Side-chain requirements of a minibinder for a transposase family protein

The target is a transposase family protein, or possibly one domain of it. Its binding site combines helices and loops, with nonpolar side chains lying among many acidic ones.

Target sequence: MAKKTTQFDYEILVRYMLPKGMLDTFEVTNVDEECTGLYDETNTEIRILHINLDERDLRDDMWHDLKPNGFTEPRVFNDFPVREHKVALHVRRRRWLTEDGKNQLLDTPALIADGTSYSIEFAAFLKEMVGYLPSDGPMRGAILPD

Starting minibinder, 72 residues: RLEELIELAEKLSPEGVRLAIRLFFALYYLRRRGFKISEEKLERVIKRFAGSYPDEEAVVEFLRALFEIYDQ

In silico complex, binder last:
């Protein structure tokens, strides 16, 4: 009679569309579709799926002395597209206050390819497929030269 | 053939399914934009991502089958 929680079903499906291991350290807080009103060369509207994620509380027993200090400003980067949408991940990390009063982030796996606006996996994909990383992201109308 | 794709998908681990889905969507998007996807590039991309996983062969078979259907 009682239905099983749909929360598990949702997270299972999303895991296949996000970077490896991302939902272990982050949770999705919002998903929005942006219809840009711009069209690519195939006369298809450029749409962006905005996925907002917040870092989970990753303190272990040794770090109980760290006090919450809010979140970072969102860092936005491009990830693999989903169907006809470009994907932009908006990631906020948790800030922690040390006893010295300094702001600190916990050591977590890197998400963004150094010096780029692309996820590590997507940057690797683009370099393999096209040999470079476009400055405006791969799904903006003219992702790649024809 | 849908039955053939289902049989190939059953050989994939959860990480293999994730890899296949993400690669398919990216490759599909690029092809829609006129980017040519050669067999050589497909294998290079799969090796780049799947080289440390036992699923590499299954992922390659699944993606090849999927793109054959898409090309039809």
């Amino acid at each position: 009679m009682a239905k099983k929680t749909t929360q598990f079903d949702y997270e299972i499906l999303v895991r296949y569309m996000l970077p490896k291991g991302m939902l272990d350290t982050f949770e999705v807080t919002n998903v929005d579709e942006e219809c840009t009103g711009l069209y690519d060369e195939t006369n298809t509207e450029i749409r962006i799926l905005h996925i907002n994620l917040d870092e989970r509380d990753l303190r272990d027993d040794m770090w109980h002395d760290l006090k919450p200090n809010g979140f970072t400003e969102p860092r936005v980067f491009n990830d693999f597209p989903v169907r006809e949408h470009k994907v932009a991940l908006h990631v906020r990390r948790r800030r922690w206050l040390t006893e010295d009063g300094k702001n600190q982030l916990l050591d977590t796996p890197a998400l963004i390819a150094d010096g780029t606006s692309y996820s590590i996996e997507f940057a690797a994909f683009l370099k393999e497929m096209v040999g470079y990383l476009p400055s405006d992201g791969p799904m903006r109308g003219a992702i790649l030269p024809d | 053939r849908l039955e053939e794709l289902i049989e190939l998908a059953e050989k994939l681990s959860p990480e293999g399914v994730r890899l296949a889905i993400r690669l398919f969507f990216a490759l599909y998007y690029l092809r829609r934009r006129g980017f040519k996807i050669s067999e050589e590039k497909l294998e290079r991309v799969i090796k780049r991502f799947a080289g440390s996983y036992p699923d590499e062969e299954a992922v390659v078979e699944f993606l090849r089958a999927l793109f054959e259907i898409y090309d039809q």

The binder engages the site mainly through its second and third helices and the loop between them. All complexes described here are modelled, so every contact and binding outcome is a prediction, not a measurement. Each design is made by substituting binder residues in the best design so far.

1. Versus the starting design, the R33Q variant is predicted to be an equally good binder. Arg33, in helix 2, forms a salt bridge with target Asp40, and glutamine replaces this with a hydrogen bond. The charge therefore seems dispensable here. The starting design is retained.

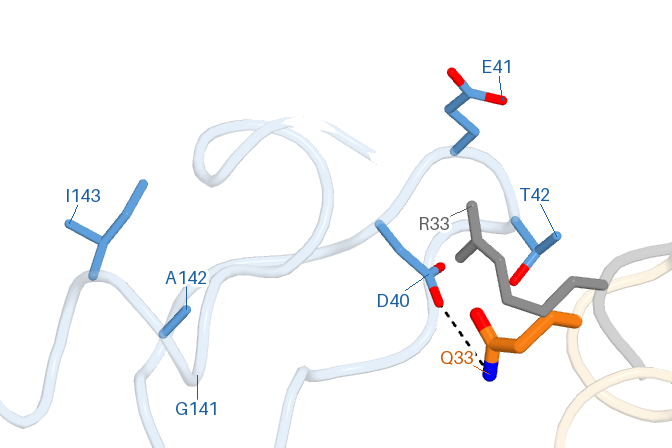
R33Q with target Asp40, Glu41 and Ile143, showing the old side chain in gray, the new one in orange and target residues in blue. Dashes in these pictures mark polar contacts in a single prediction; some don't hold up in repeat predictions, and the text doesn't count them.

2. For this binder, R22K is predicted to hinder binding severely. Arg22, in helix 2, pairs with target Asp79 and Glu121 and hydrogen-bonds to the target backbone at Met17 and Leu18. With lysine, the binder cannot be placed reliably. Charge alone appears insufficient, perhaps because an amine cannot reach as many partners as arginine's broad guanidinium group.

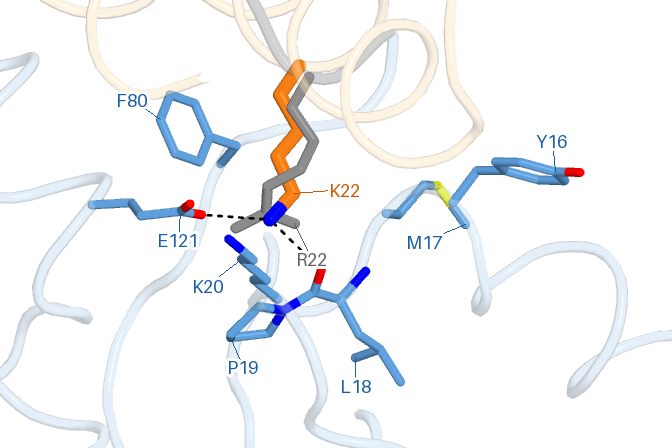
R22K with target Met17, Leu18, Phe80 and Glu121.

3. Carrying F35V, the binder is expected to bind much as the starting design does. Phe35, in the loop, lies against target Met129, Val130 and Leu144, whereas valine only grazes target Pro145. These ring contacts apparently add little at this stage, and the substitution is not adopted.

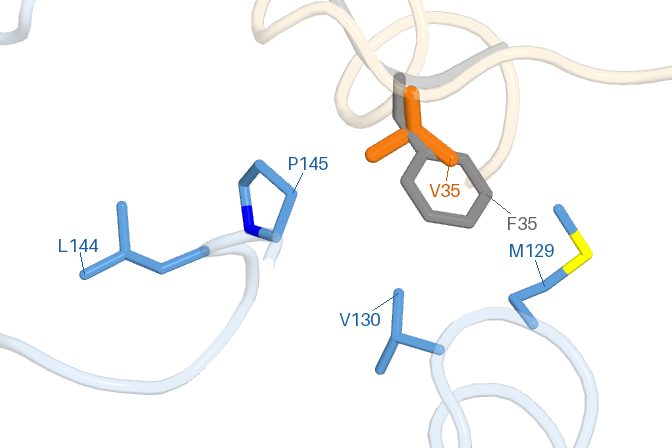
F35V with target Met129, Val130, Leu144 and Pro145.

4. Versus the starting design, V17W/R22M/Y29V/R33K is predicted to be a much weaker binder. No reliable complex emerges, so its contacts are unknown. Methionine cannot form the salt bridges of binder Arg22, which is a plausible cause, but the other helix 2 substitutions may contribute.

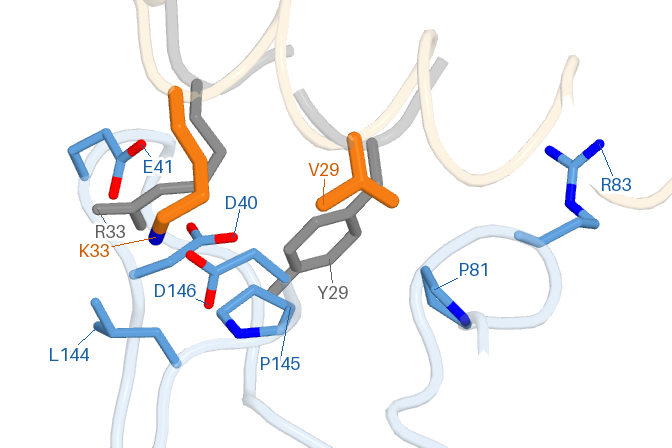
Y29V and R33K with target Asp40, Glu41, Pro81 and Arg83.

5. I21W/R33M/R44A/F49M is predicted to hinder binding. Binder Trp21 loses isoleucine's contact with target Tyr16, Ala44 gives up a salt bridge to target Glu128, and Met49 no longer reaches target Phe80. Binder Met33 gains nonpolar contacts with target Ile46 and Ile143. The losses seem to outweigh the gains, although no single substitution can be blamed.

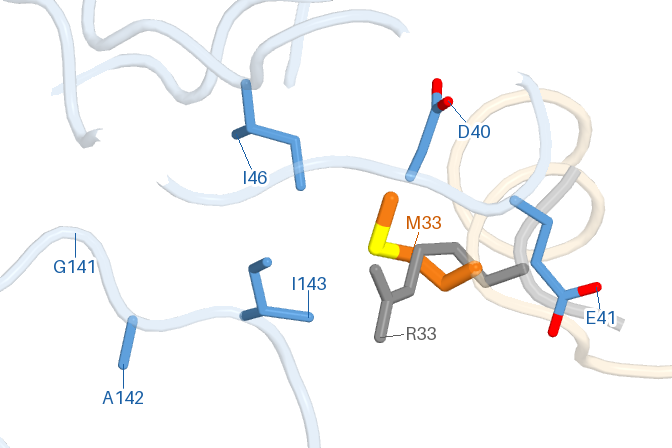
R33M with target Asp40, Ile46 and Ile143.

6. Carrying R32S, the binder is expected to be no different in affinity from the starting design, which remains the best so far. Arg32, in helix 2, only brushes target Thr42 and Glu84, and serine makes no lasting contact, so there is apparently little to lose.

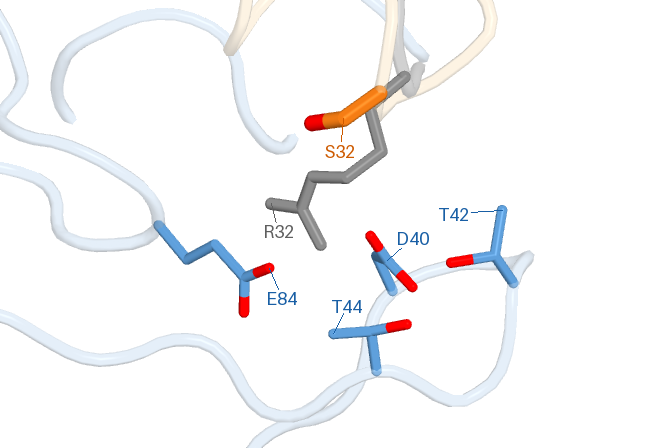
R32S with target Asp40, Thr42, Thr44 and Glu84.

7. Versus the starting design, the L27F variant is predicted to be the stronger binder. Both side chains extend from helix 2 to target Phe125 and Met129, and the larger aromatic ring may fit this hydrophobic surface more fully. Binder Arg33 also gains hydrogen bonds to the target backbone at Thr44 and Glu45. L27F is carried forward.

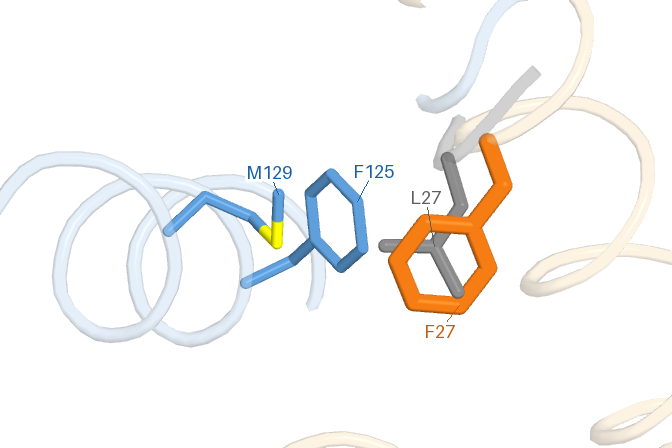
L27F with target Phe125 and Met129.

8. For this binder, F27D is expected to hinder binding greatly. Aspartate makes only glancing contact with target Phe125 and Met129, against which the ring rests. The likely cost is both lost packing and a charge placed beside nonpolar groups. Binder Phe27 stays.

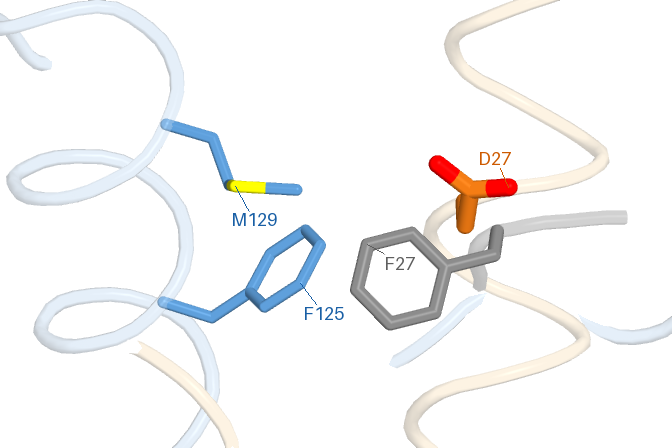
F27D with target Phe125 and Met129.

9. Carrying A26G, the binder is predicted to bind more strongly than the best design so far. Ala26, in helix 2, sits against target Phe80, Pro81 and Phe125, which glycine scarcely reaches, while binder Ile21 gains contact with target Met17. The contacts do not readily explain the improvement, though removing the methyl group may let the helix settle differently. A26G is carried forward.

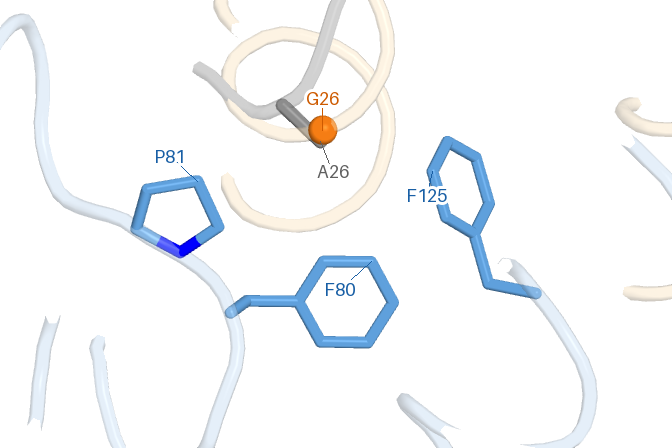
A26G with target Phe80, Pro81 and Phe125.

10. Versus the best design so far, E15D/Y29F/R33Q/R48K is expected to be the stronger binder. In helix 2, Asp15 adds a salt bridge to target Lys20. Binder Phe29, lacking tyrosine's hydroxyl, keeps target Pro81 and Lys86 and also reaches Ile46, Glu84 and Ile143. Binder Gln33 trades the salt bridge with target Asp40 for a hydrogen bond to the Ile143 backbone, while Lys48, in helix 3, preserves the pairing with target Glu128. Broader packing and the new polar contacts may both help, but their effects cannot be separated. All four substitutions are carried forward.

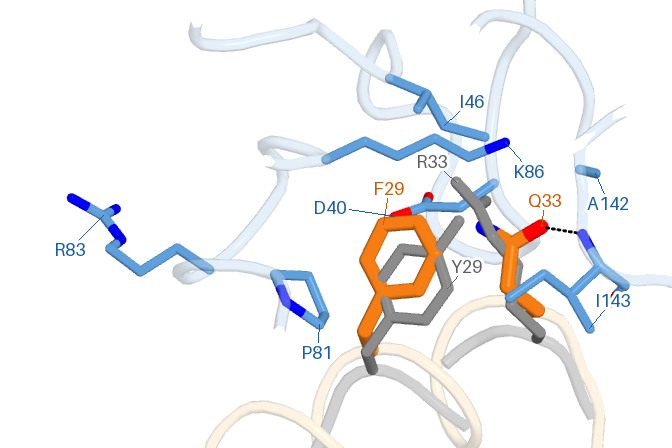
Y29F and R33Q with target Asp40, Ile46, Pro81, Lys86 and Ile143.

11. P14M/R22Y/Q33F/K41S is predicted to hinder binding severely. Binder Tyr22 occupies arginine's site and hydrogen-bonds to target Asp79, but cannot form salt bridges. Binder Phe33 and Ser41 lose hydrogen bonds to the target backbone at Ile143 and Met129, respectively. New packing seems a poor exchange for these polar interactions, and the set is discarded.

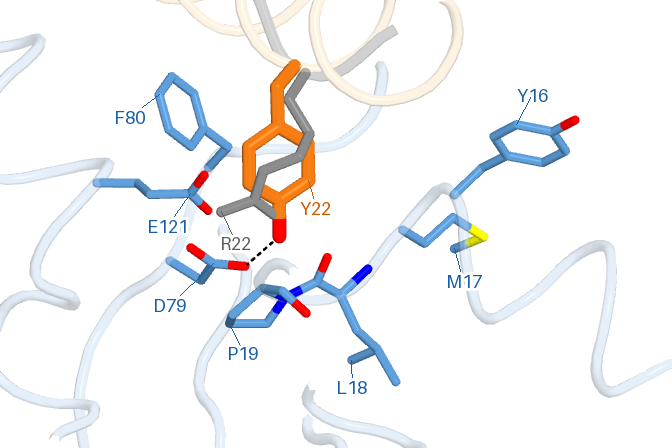
R22Y with target Met17, Leu18, Asp79, Phe80 and Glu121.

12. Carrying K41Q, the binder is expected to be weaker than the best design so far. Like lysine, glutamine at this helix 3 position touches target Met129 and hydrogen-bonds to its backbone, so the local contacts do not explain the decline. Elsewhere, binder Ile21 and Leu30 lose contact with target Tyr16 and Val130, respectively, which may reflect a shifted fit.

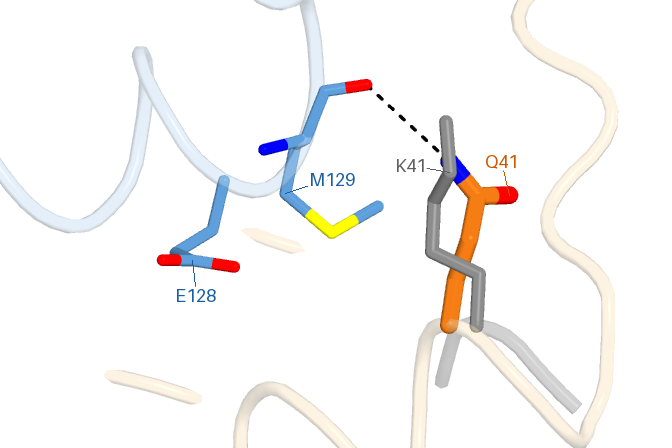
K41Q with target Glu128 and Met129.

13. Versus the best design so far, D15Q/F29N/R32K/Q33V is modelled as the weaker binder. Binder Gln15 loses the salt bridge to target Lys20, and Val33 the hydrogen bond to target Ile143. Binder Asn29 bonds to the backbone of target Arg83 but gives up most of the ring's packing, while Lys32 still pairs with target Asp40. Any of these losses could contribute.

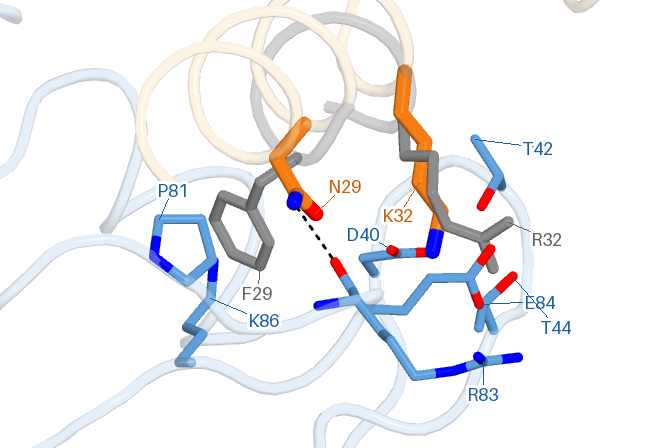
R32K and F29N with target Asp40, Thr44, Pro81, Arg83 and Glu84.

14. For this binder, F49L is predicted to hinder binding greatly. Phe49, in helix 3, spans Glu121, Ala124 and Phe125 along a target helix, whereas leucine reaches only Phe125. A new hydrogen bond from binder Tyr53 to target Glu121 does not compensate. The position seems to need the ring's breadth as well as its hydrophobicity.

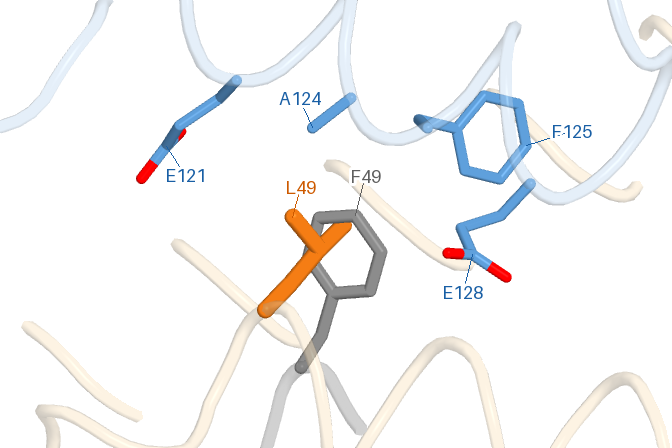
F49L with target Glu121, Ala124 and Phe125.

15. Carrying L23F/F25V/F35M/K48F, the binder is expected to be far weaker than the best design so far. Binder Phe23 still meets target Phe125, but Val25 loses target Arg83, and Met35 gains target Met129 while leaving the stretch from Ile143 to Pro145. Binder Phe48 cannot keep the salt bridge to target Glu128. The penalty may be shared among these changes.

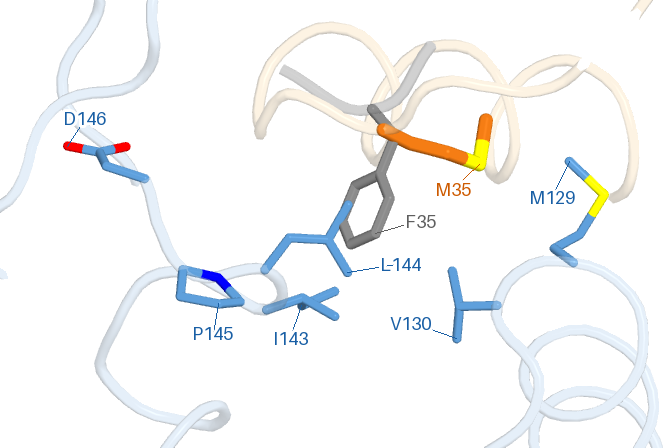
F35M with target Met129, Val130, Ile143, Leu144 and Pro145.

16. Versus the best design so far, the R18L variant is predicted to be the weaker binder. Both side chains, early in helix 2, touch target Tyr16 and Lys20. With leucine, however, binder Val17 and Ile21 lose contact with target Tyr16, suggesting that the long, polar arginine helps seat this end of the helix.

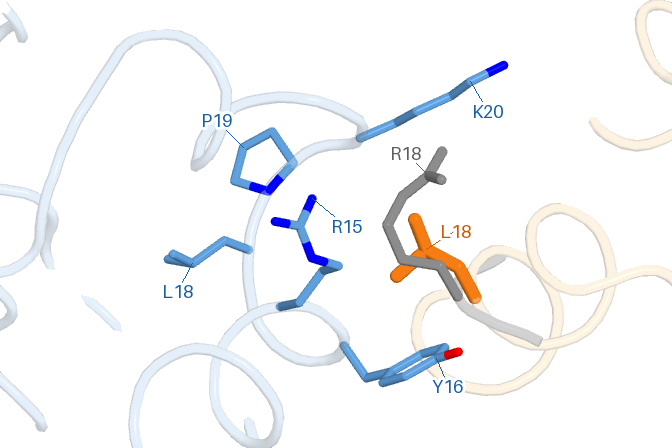
R18L with target Arg15, Tyr16 and Lys20.

17. L30F is expected to hinder binding. Leu30, in helix 2, nestles among target Phe125, Met129, Val130 and Ile143, and phenylalanine additionally reaches Leu126 and Leu144. Yet binder Phe35 loses target Ile143 and Pro145, and binder Val45 loses target Met129. The ring may crowd a space that leucine already fills.

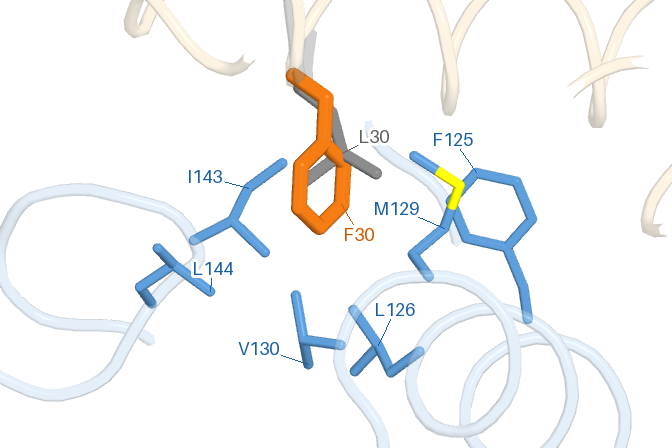
L30F with target Phe125, Leu126, Met129, Val130, Ile143 and Leu144.

18. Carrying R32K, the binder is predicted to be no different in affinity from the best design so far. Lysine keeps the hydrogen bonds to target Glu41 and Thr42, loses that to Thr44, and forms its salt bridge with target Glu84 instead of Asp40. This acidic region seems to accept either cation, and the substitution is not adopted.

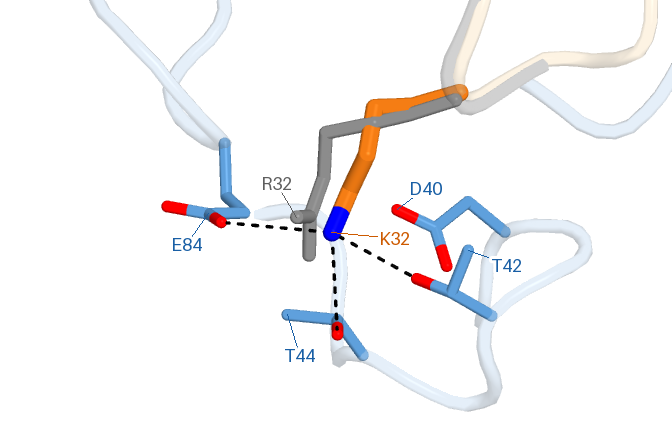
R32K with target Asp40, Thr42, Thr44 and Glu84.

The best design overall is design 10, which carries E15D/A26G/L27F/Y29F/R33Q/R48K. It is predicted to bind far more strongly than the starting design, and its interface is modelled with confidence.

Final sequence: RLEELIELAEKLSPDGVRLAIRLFFGFYFLRRQGFKISEEKLERVIKKFAGSYPDEEAVVEFLRALFEIYDQ

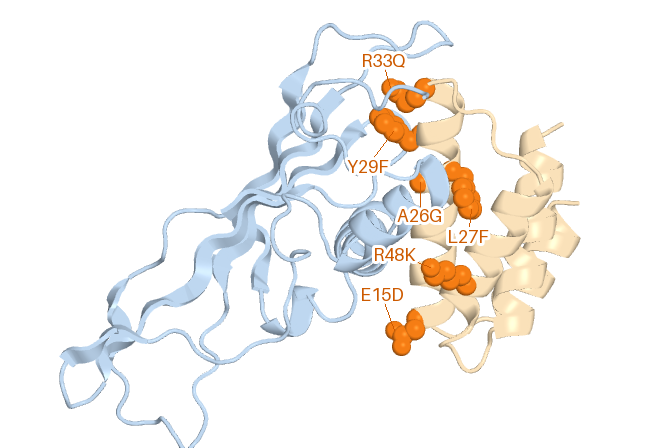
The final complex, with the target in pale blue, the binder in pale orange and side chains that differ from the start as orange spheres.

The predictions favor a binder that combines a charged anchor with closely fitted hydrophobic packing. The anchor is binder Arg22, which joins target Asp79, Glu121 and the Met17 backbone. Every design that replaces it fares far worse, even with lysine. The packing centres on target Phe125 and Met129 and calls for phenylalanine at binder positions 27 and 49, leucine at 30 and glycine rather than alanine at 26. Aspartate at 27, leucine at 49 and phenylalanine at 30 are best avoided, so size appears to matter alongside hydrophobicity.

Around this core, the predictions favor keeping binder Arg18 and Lys41. They also favor binder Asp15, Phe29, Gln33 and Lys48, although only as a group, which supplies complementary charges for target Lys20 and Glu128, a ring beside target Pro81 and a hydrogen bond to the target backbone. Binder positions 32, 33 and 35 are more forgiving, each tolerating single substitutions in the backgrounds tested.